# Mutating an antibody Fv against a carrier domain-containing protein

The starting design was an antibody Fv modelled against a carrier domain-containing protein from Pseudomonadota.

Target sequence: MGDTEISLATLWAELLNVDRVGRHDHFFELGGHSLLAVSLIGRLRQEGIDANVKALFEQPTLWEYAEITERMEMVL

Starting design: VH: QVQLQETGGGLVQPGASMKLSCKASGFSIGEHMIYWVRQRPGQGLEWVAWISSKESGTDYNDKVKGRATITRDTSSNTAYLQMSSLTSEDTAVYYCARGPGMLKYWGQGTTVTVSS VL: DIVLTQTPLTLPVSPGQRATISCRASQSLLIEDLYMLQWYQQKPGQPPKLLVYWADDLASGVPARFSGSGSGTDFTLTIHPVEPEDFATYFCQQSLNYGPTFGGGTKLEIK

The predicted pose of the binder on its target:
Amino acid sequence: MGDTEISLATLWAELLNVDRVGRHDHFFELGGHSLLAVSLIGRLRQEGIDANVKALFEQPTLWEYAEITERMEMVL
Amino acid sequence: QVQLQETGGGLVQPGASMKLSCKASGFSIGEHMIYWVRQRPGQGLEWVAWISSKESGTDYNDKVKGRATITRDTSSNTAYLQMSSLTSEDTAVYYCARGPGMLKYWGQGTTVTVSS
Amino acid sequence: DIVLTQTPLTLPVSPGQRATISCRASQSLLIEDLYMLQWYQQKPGQPPKLLVYWADDLASGVPARFSGSGSGTDFTLTIHPVEPEDFATYFCQQSLNYGPTFGGGTKLEIK
């Protein structure tokens, strides 16, 4: 699990109130509804990642979303 | 060929309990969010409960909180809804459905009738 | 709770005509650029069948004569042309949170 996946797994676990998130776990199947997705996106944007909810709906597993967020990452 | 099949309905007396089963085939029930939704005679649809994938959470409609429990047994690929203290307002067809959010896959339903 | 109000309660139409069914939400269903609203068809003795998700995306296998539209709090399901197999009850459903609520239903009847 790469550094991006580990960071996302920690954030997902916090937002979803679960002990851990594995790389094949699905955000919405874990109980992550649309309002929690907005919270996730807000946290990612605070760290400079231009994320959106639609991308999470399209690639909702941890590893898939980690790859997307790596491509969206802003390097300053 | 995702399929869901409810069983366990029937005639029950007020104050009794019931346990409904939702058998899944074509997918692992532990990997998906499962909902129970009911429909009273001649009325619309009402969410009852959901259980998230990987045993991470459950939630219930306020009308059934305190007397309903949703569970899952991955070895039998089956989800369950237990309800106690049944009243005539619990008379409905009970469906299980696969989430999250939008409900593409539904079972055929099982009818619960609560009467004295 | 998010209340969904459907109109009309009963809609008589003839095959070949256009049917328009409305669903109004008690609050906005917008999440970024998506509206968290679904439409279902239900025939007697059968479970609901998903037709439309996110207000305007057609579910797989649903005929193109079905379409969804709307924004904010006001949504419509349109069937054109109505076919004999379309006479059924239609429900809207919100997925803004996972305590979903459903509209009261619109029964599409043969005129």
């Amino acid at each position: 699990m790469g550094d991006t996946e580990i960071s996302l797994a920690t954030l997902w676990a916090e937002l979803l109130n679960v002990d851990r998130v594995g790389r094949h776990d699905h955000f919405f199947e874990l109980g992550g509804h649309s309002l929690l997705a907005v919270s996730l996106i807000g946290r990612l944007r605070q760290e400079g990642i231009d994320a959106n909810v639609k991308a999470l709906f399209e690639q909702p597993t941890l590893w898939e979303y980690a790859e997307i967020t790596e491509r969206m990452e802003m390097v300053l | 060929q995702v399929q869901l099949q409810e069983t366990g309905g029937g005639l029950v007396q007020p104050g009794a309990s019931m346990k409904l089963s939702c058998k899944a085939s074509g997918f692992s029930i532990g990997e998906h969010m499962i909902y129970w939704v009911r429909q009273r005679p001649g009325q619309g649809l009402e969410w009852v409960a959901w259980i998230s994938s990987k045993e991470s959470g459950t939630d219930y409609n306020d009308k059934v909180k305190g007397r309903a429990t949703i569970t899952r047994d991955t070895s039998s690929n089956t989800a369950y809804l237990q309800m106690s203290s049944l009243t005539s307002e619990d008379t409905a067809v009970y469906y299980c459905a696969r989430g999250p959010g939008m409900l593409k896959y539904w079972g055929q339903g099982t009818t619960v009738t609560v009467s004295s | 709770d998010i209340v969904l109000t459907q109109t009309p309660l009963t809609l008589p139409v003839s095959p070949g005509q256009r049917a328009t069914i409305s669903c109004r939400a008690s609050q906005s269903l917008l999440i970024e650029d998506l509206y968290m609203l679904q439409w279902y068809q239900q025939k007697p003795g059968q479970p609901p069948k998903l037709l439309v998700y996110w207000a305007d995306d057609l579910a797989s296998g649903v005929p193109a004569r079905f379409s969804g539209s709307g924004s904010g709090t006001d949504f419509t399901l349109t069937i054109h042309p109505v076919e004999p197999e379309d006479f059924a009850t239609y429900f809207c459903q919100q997925s803004l949170n996972y305590g979903p609520t459903f509209g009261g239903g619109t029964k599409l009847e043969i005129k």

The heavy chain sat around target E29 and L30, while the light chain covered the G31 to H33 loop and helical residues including S34, V53 and F57. Numbering is sequential along each chain. All structures and mutation effects were inferred from computation, not measured.

## Heavy S52->F

Heavy S52, in CDR-H2, rested against target L30. With phenylalanine there, predicted binding strength seemed lower than for the starting design, which was retained. No reliable pose emerged, but the ring may have been too bulky for this site.

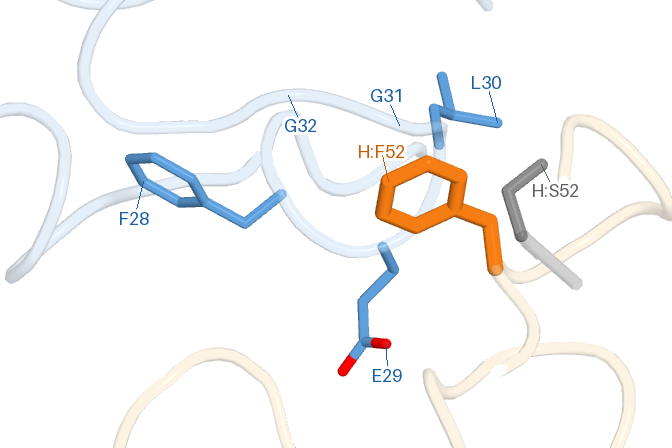
Heavy S52->F beside target F28 to G32, with the old side chain gray, the new one orange and target residues blue. In every panel, a dashed line is a polar contact in that particular model; a bond that most other predictions lack is treated as absent in the text.

## Light I31->S

Light I31, in CDR-L1, touched target S34, V38 and V53. Carrying serine, the binder was predicted to bind less readily, so isoleucine stayed. The pose was uncertain, though a small polar residue would probably cover the two valines poorly.

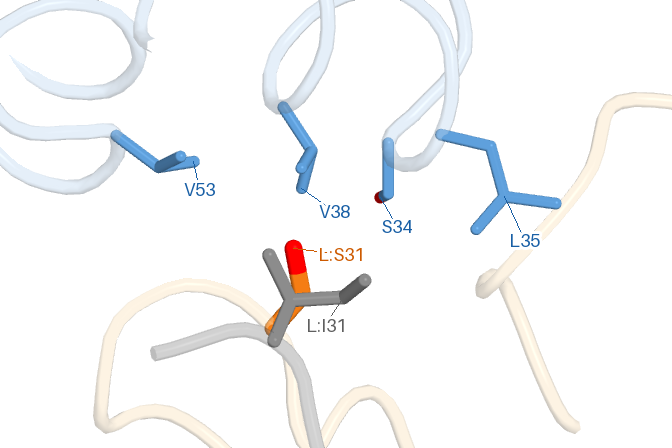
Light I31->S, laid onto the earlier design's pose, near target S34, L35, V38 and V53.

## Heavy S52->T

The heavy-chain serine against target L30 next became threonine. Here the mutation raised predicted binding, giving the best design so far. Heavy T52 touched both target L30 and G31, and light N97 gained contact with target H33. The added methyl group probably filled a small gap.

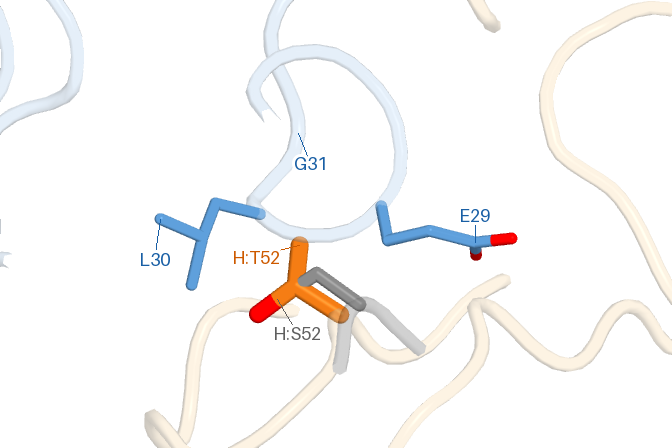
Heavy S52->T beside target E29, L30 and G31.

## Heavy G99->N + light E32->T + light W54->I

Heavy G99 grazed target E29, and light W54 lay against target F57. Light E32 formed a salt bridge with target R45, touched N52 and V53, and hydrogen-bonded to the V53 backbone. Calculations indicated that the combination strongly disfavored complex formation, and it was dropped. Lost charge and aromatic packing may have mattered, but there was no dependable pose and no mutation was isolated.

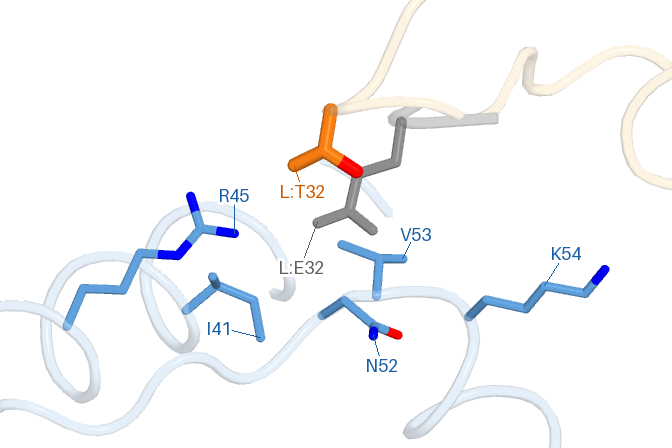
Light E32->T near target I41, R45, N52, V53 and K54.

## Light Y98->F

Light Y98, in CDR-L3, lay along target G31, G32 and H33 and hydrogen-bonded to the G32 backbone. Predicted binding strength for this variant fell below that of the best design so far. Phenylalanine kept the packing and reached target F28, but lacked the hydrogen bond, suggesting that this loop preferred a polar partner.

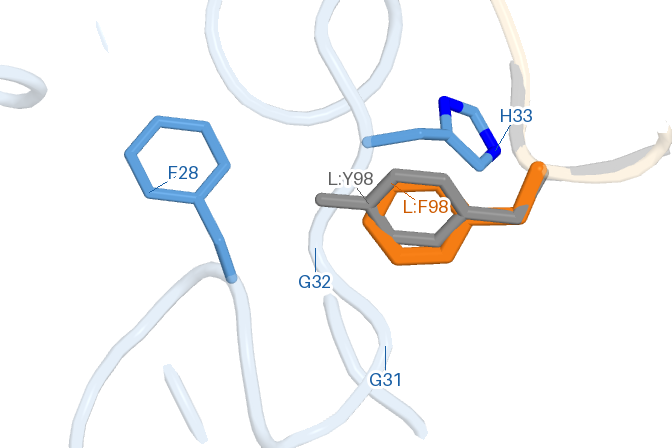
Light Y98->F beside target F28, G31, G32 and H33.

## Heavy S53->P + light N97->D + light Y98->N

Heavy S53 hydrogen-bonded to the target E29 backbone, light N97 touched target H33, and light Y98 lined the target's glycine loop. With these mutations, the binder was expected to engage less readily, and the set was discarded.

Heavy P53, lacking both a hydroxyl and a backbone NH, lost the hydrogen bonds. Light D97 only brushed target H33 and L35, while light N98 touched H33. A new backbone bond between light L96 and target L35 apparently did not offset the losses.

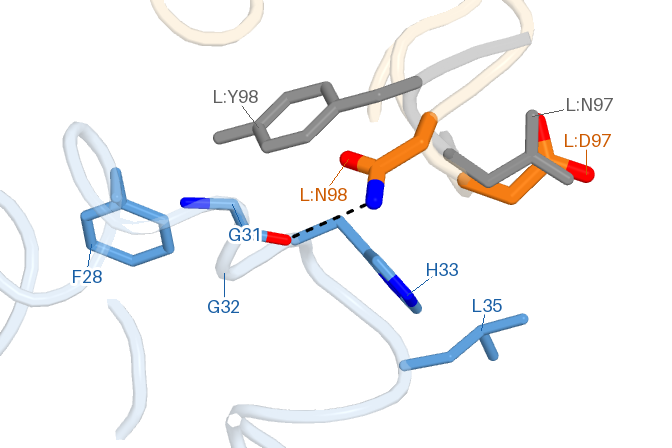
Light Y98->N + light N97->D near target F28, G31, G32, H33 and L35.

## Light D33->K

Light D33 made only glancing contact with target K54. Here the charge reversal lowered computed binding and was not kept. Light K33 found no lasting partner, and contacts of light E32 with target N52 and light N97 with target H33 disappeared. Repulsion between the lysines was a plausible cause.

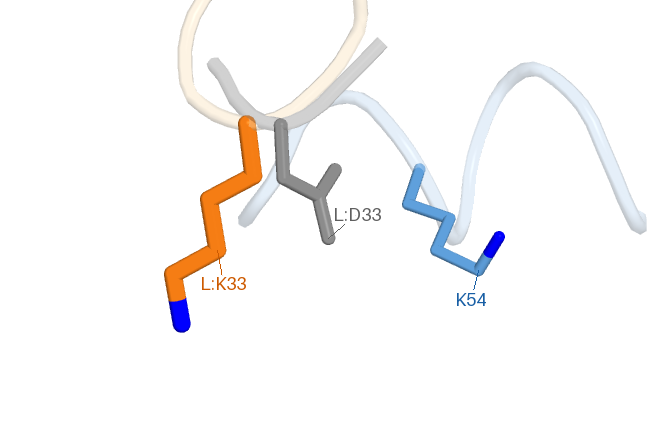
Light D33->K near target K54.

## Light D33->E + light L34->G + light L96->A

Light D33 skimmed target K54, while light L34 and L96 rested on target F57 and L35, respectively. Calculations showed complex formation to be heavily disfavored, and the variant was set aside. It could not be placed reliably, although trimming both leucines probably removed useful hydrophobic surface.

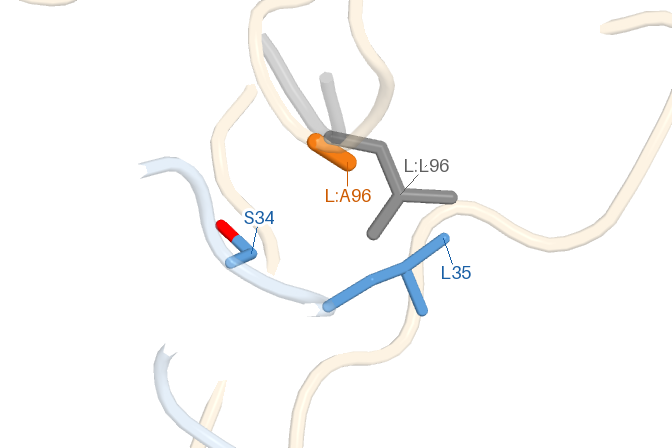
Light L96->A beside target S34 and L35.

## Light L96->E

Light L96, in CDR-L3, met target L35, leucine against leucine. Modelled binding for the glutamate variant seemed weaker than for the best design so far. Its pose was unresolved, but burying a charge against a nonpolar side chain would likely be costly.

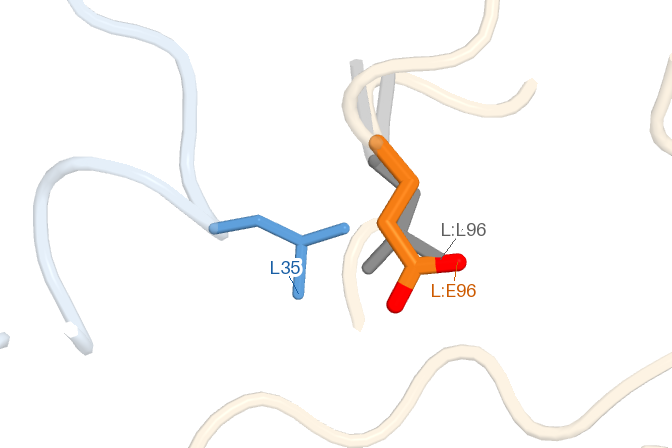
Light L96->E beside target L35.

## Heavy T52->R + heavy S53->G + light Y98->Q

Heavy T52 touched target L30 and G31, while heavy S53 and light Y98 bonded to the target backbone at E29 and G32. So mutated, the binder was predicted to bind far less readily, and none of the changes was kept. Without a trustworthy pose, crowding by arginine and loosening by glycine remained only possible explanations.

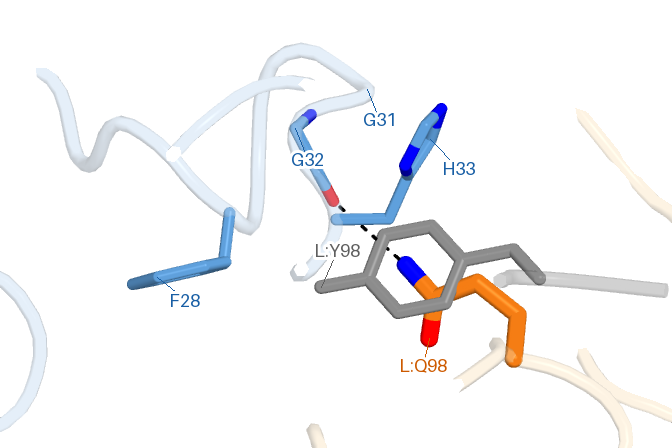
Light Y98->Q near target F28, G31, G32 and H33.

## Light Y98->N

Light Y98, which covered target G31 to H33 and bonded to the G32 backbone, now became asparagine alone. Here predicted binding rose greatly, and the mutation joined heavy S52->T in the best design so far.

Light N98 hydrogen-bonded to the target G31 backbone and touched H33, while light L96 gained a backbone-to-backbone bond with target L35. The shorter polar side chain probably let CDR-L3 settle closer. This also suggested that heavy S53->P, light N97->D or both had masked its benefit earlier.

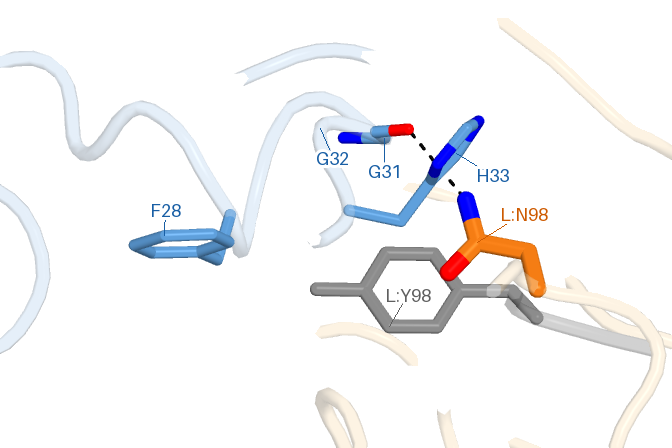
Light Y98->N beside target F28, G31, G32 and H33.

## Heavy I29->V

Heavy I29, in CDR-H1, had no persistent contact with the target. Calculations indicated that valine was roughly neutral toward complex formation, and it was not adopted. It made no lasting contact either, so the interface probably felt little of this conservative change.

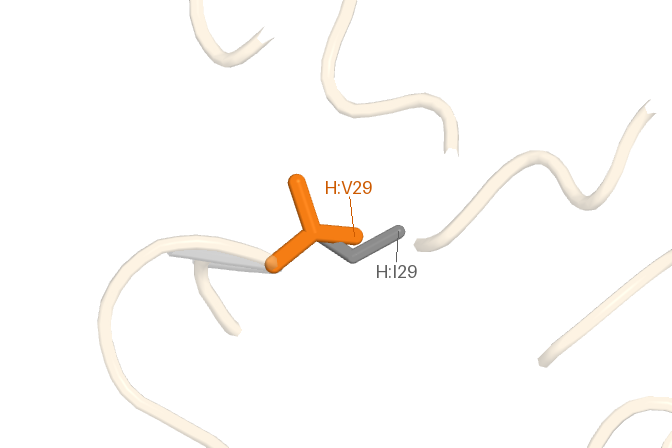
Heavy I29->V, with no target residue close enough to be drawn.

## Heavy T52->I + light L96->D + light N98->I

Heavy T52 contacted target L30 and G31, light L96 held target L35, and light N98 bonded to target G31. Predicted binding strength was far below that of the best design so far, which stood. No clear pose emerged. Extra bulk, a charge beside target L35 or the missing amide could each have contributed.

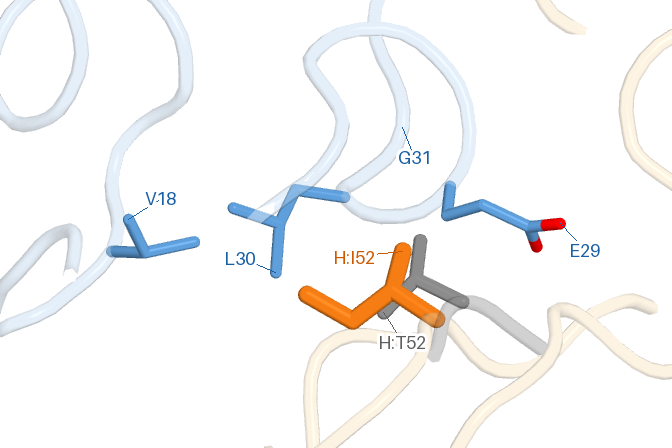
Heavy T52->I near target V18, E29, L30 and G31.

## Light N97->T

Light N97 leaned on target H33. With threonine, the binder was expected to bind about as before, and asparagine stayed. Light T97 touched both target H33 and L35, a reminder that an added contact need not improve a prediction.

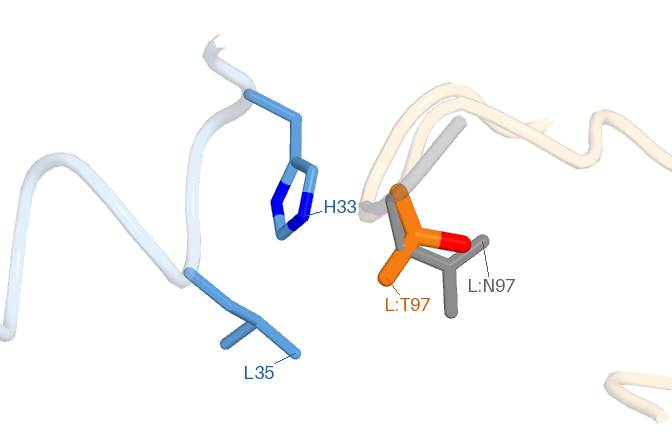
Light N97->T beside target H33 and L35.

## Heavy E55->Y + heavy G57->K + light L34->I

Neither heavy E55 nor G57, both in CDR-H2, touched the target consistently, while light L34 met target F57. Here the combination raised computed binding, and all three mutations were carried forward.

Heavy Y55 lay against target V18 and L30 and hydrogen-bonded to the R20 backbone. Heavy K57 bonded to the target N17 backbone, light I34 touched target K54 and F57, and heavy K54 gained contact with target L30. The broader footprint probably helped, though no single mutation could be credited.

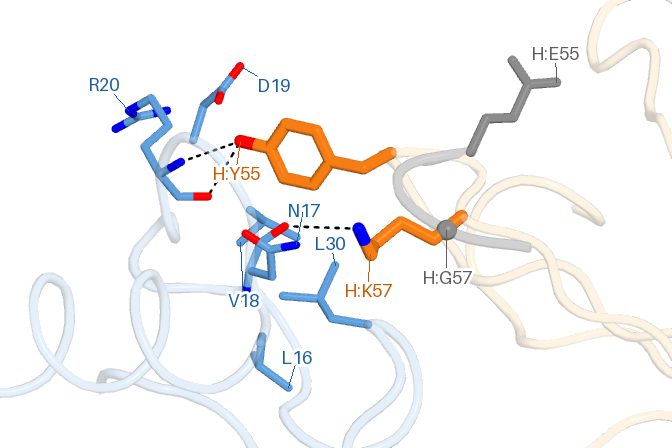
Heavy E55->Y + heavy G57->K near target L16 to R20 and L30.

## Heavy G101->L

Heavy G101, in CDR-H3, had no stable target contact. Calculations indicated that leucine disfavored complex formation, so glycine remained. Heavy L101 reached target F28, H33 and F57, but heavy T52 lost target G31. The added bulk may have nudged the neighboring loops out of position.

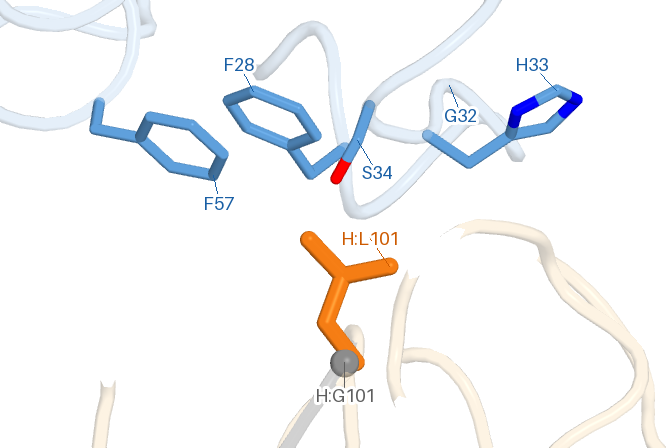
Heavy G101->L among target F28, G32, H33, S34 and F57.

## Heavy S53->A + heavy Y55->G + light N97->T

Heavy S53 bonded to target E29, heavy Y55 engaged target V18, R20 and L30, and light N97 touched target H33. Modelled binding strength seemed much lower than for the best design so far.

Heavy A53 kept the backbone-to-backbone bond but lost the hydroxyl's bond, heavy G55 had no lasting contact, and light T97 met target L35. Heavy K57 switched from target N17 to L16, and heavy T52 and K54 lost some packing. Since light N97->T alone had been about neutral in an earlier background, the heavy-chain mutations were the likelier cause.

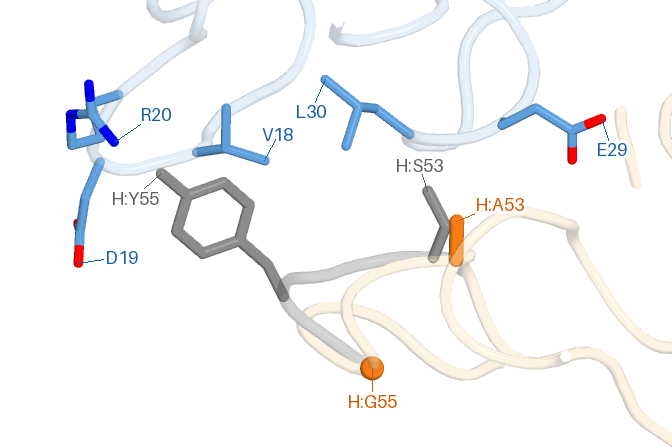
Heavy S53->A + heavy Y55->G near target V18, D19, R20, E29 and L30.

## What the predictions favored

The best design overall carried heavy S52->T + heavy E55->Y + heavy G57->K + light L34->I + light Y98->N. It had a confidently modelled interface and was predicted to bind far better than the starting design.

Final design: VH: QVQLQETGGGLVQPGASMKLSCKASGFSIGEHMIYWVRQRPGQGLEWVAWITSKYSKTDYNDKVKGRATITRDTSSNTAYLQMSSLTSEDTAVYYCARGPGMLKYWGQGTTVTVSS VL: DIVLTQTPLTLPVSPGQRATISCRASQSLLIEDIYMLQWYQQKPGQPPKLLVYWADDLASGVPARFSGSGSGTDFTLTIHPVEPEDFATYFCQQSLNNGPTFGGGTKLEIK

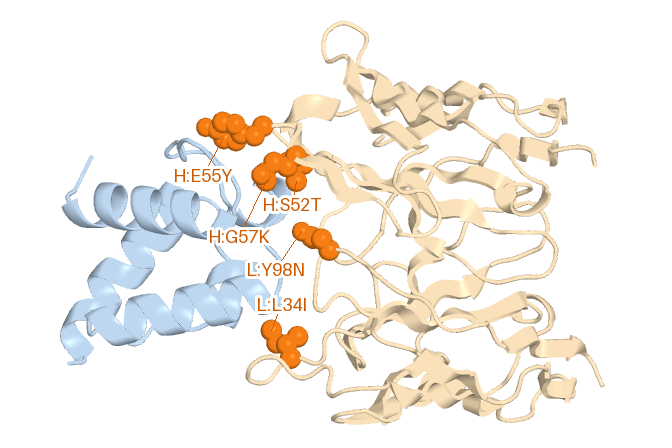
The whole final complex, with the target pale blue, the binder pale orange and side chains that differ from the start as orange spheres.

The predictions favored hydrogen bonds to exposed target backbone, supported by close nonpolar packing. On the heavy chain, H32, M33, S53 and P100 surrounded target E29, and heavy K54 paired with target D25. Compact threonine suited heavy position 52 and serine supplied a bonding hydroxyl at 53, while tyrosine at 55 and lysine at 57 extended the interface toward target N17 to R20.

On the light chain, the favored design placed hydrophobic I31, I34, M36 and W54 over target V38, V53 and F57, with light E32 bonding to the target V53 backbone. Leucine at light 96 matched target L35, and short, polar asparagine at light 98 gave the clearest single gain.

The predictions argued against a large ring at heavy 52, added bulk at heavy 101, a small polar residue at light 31, positive charge at light 33, negative charge at light 96 and a purely nonpolar side chain at light 98.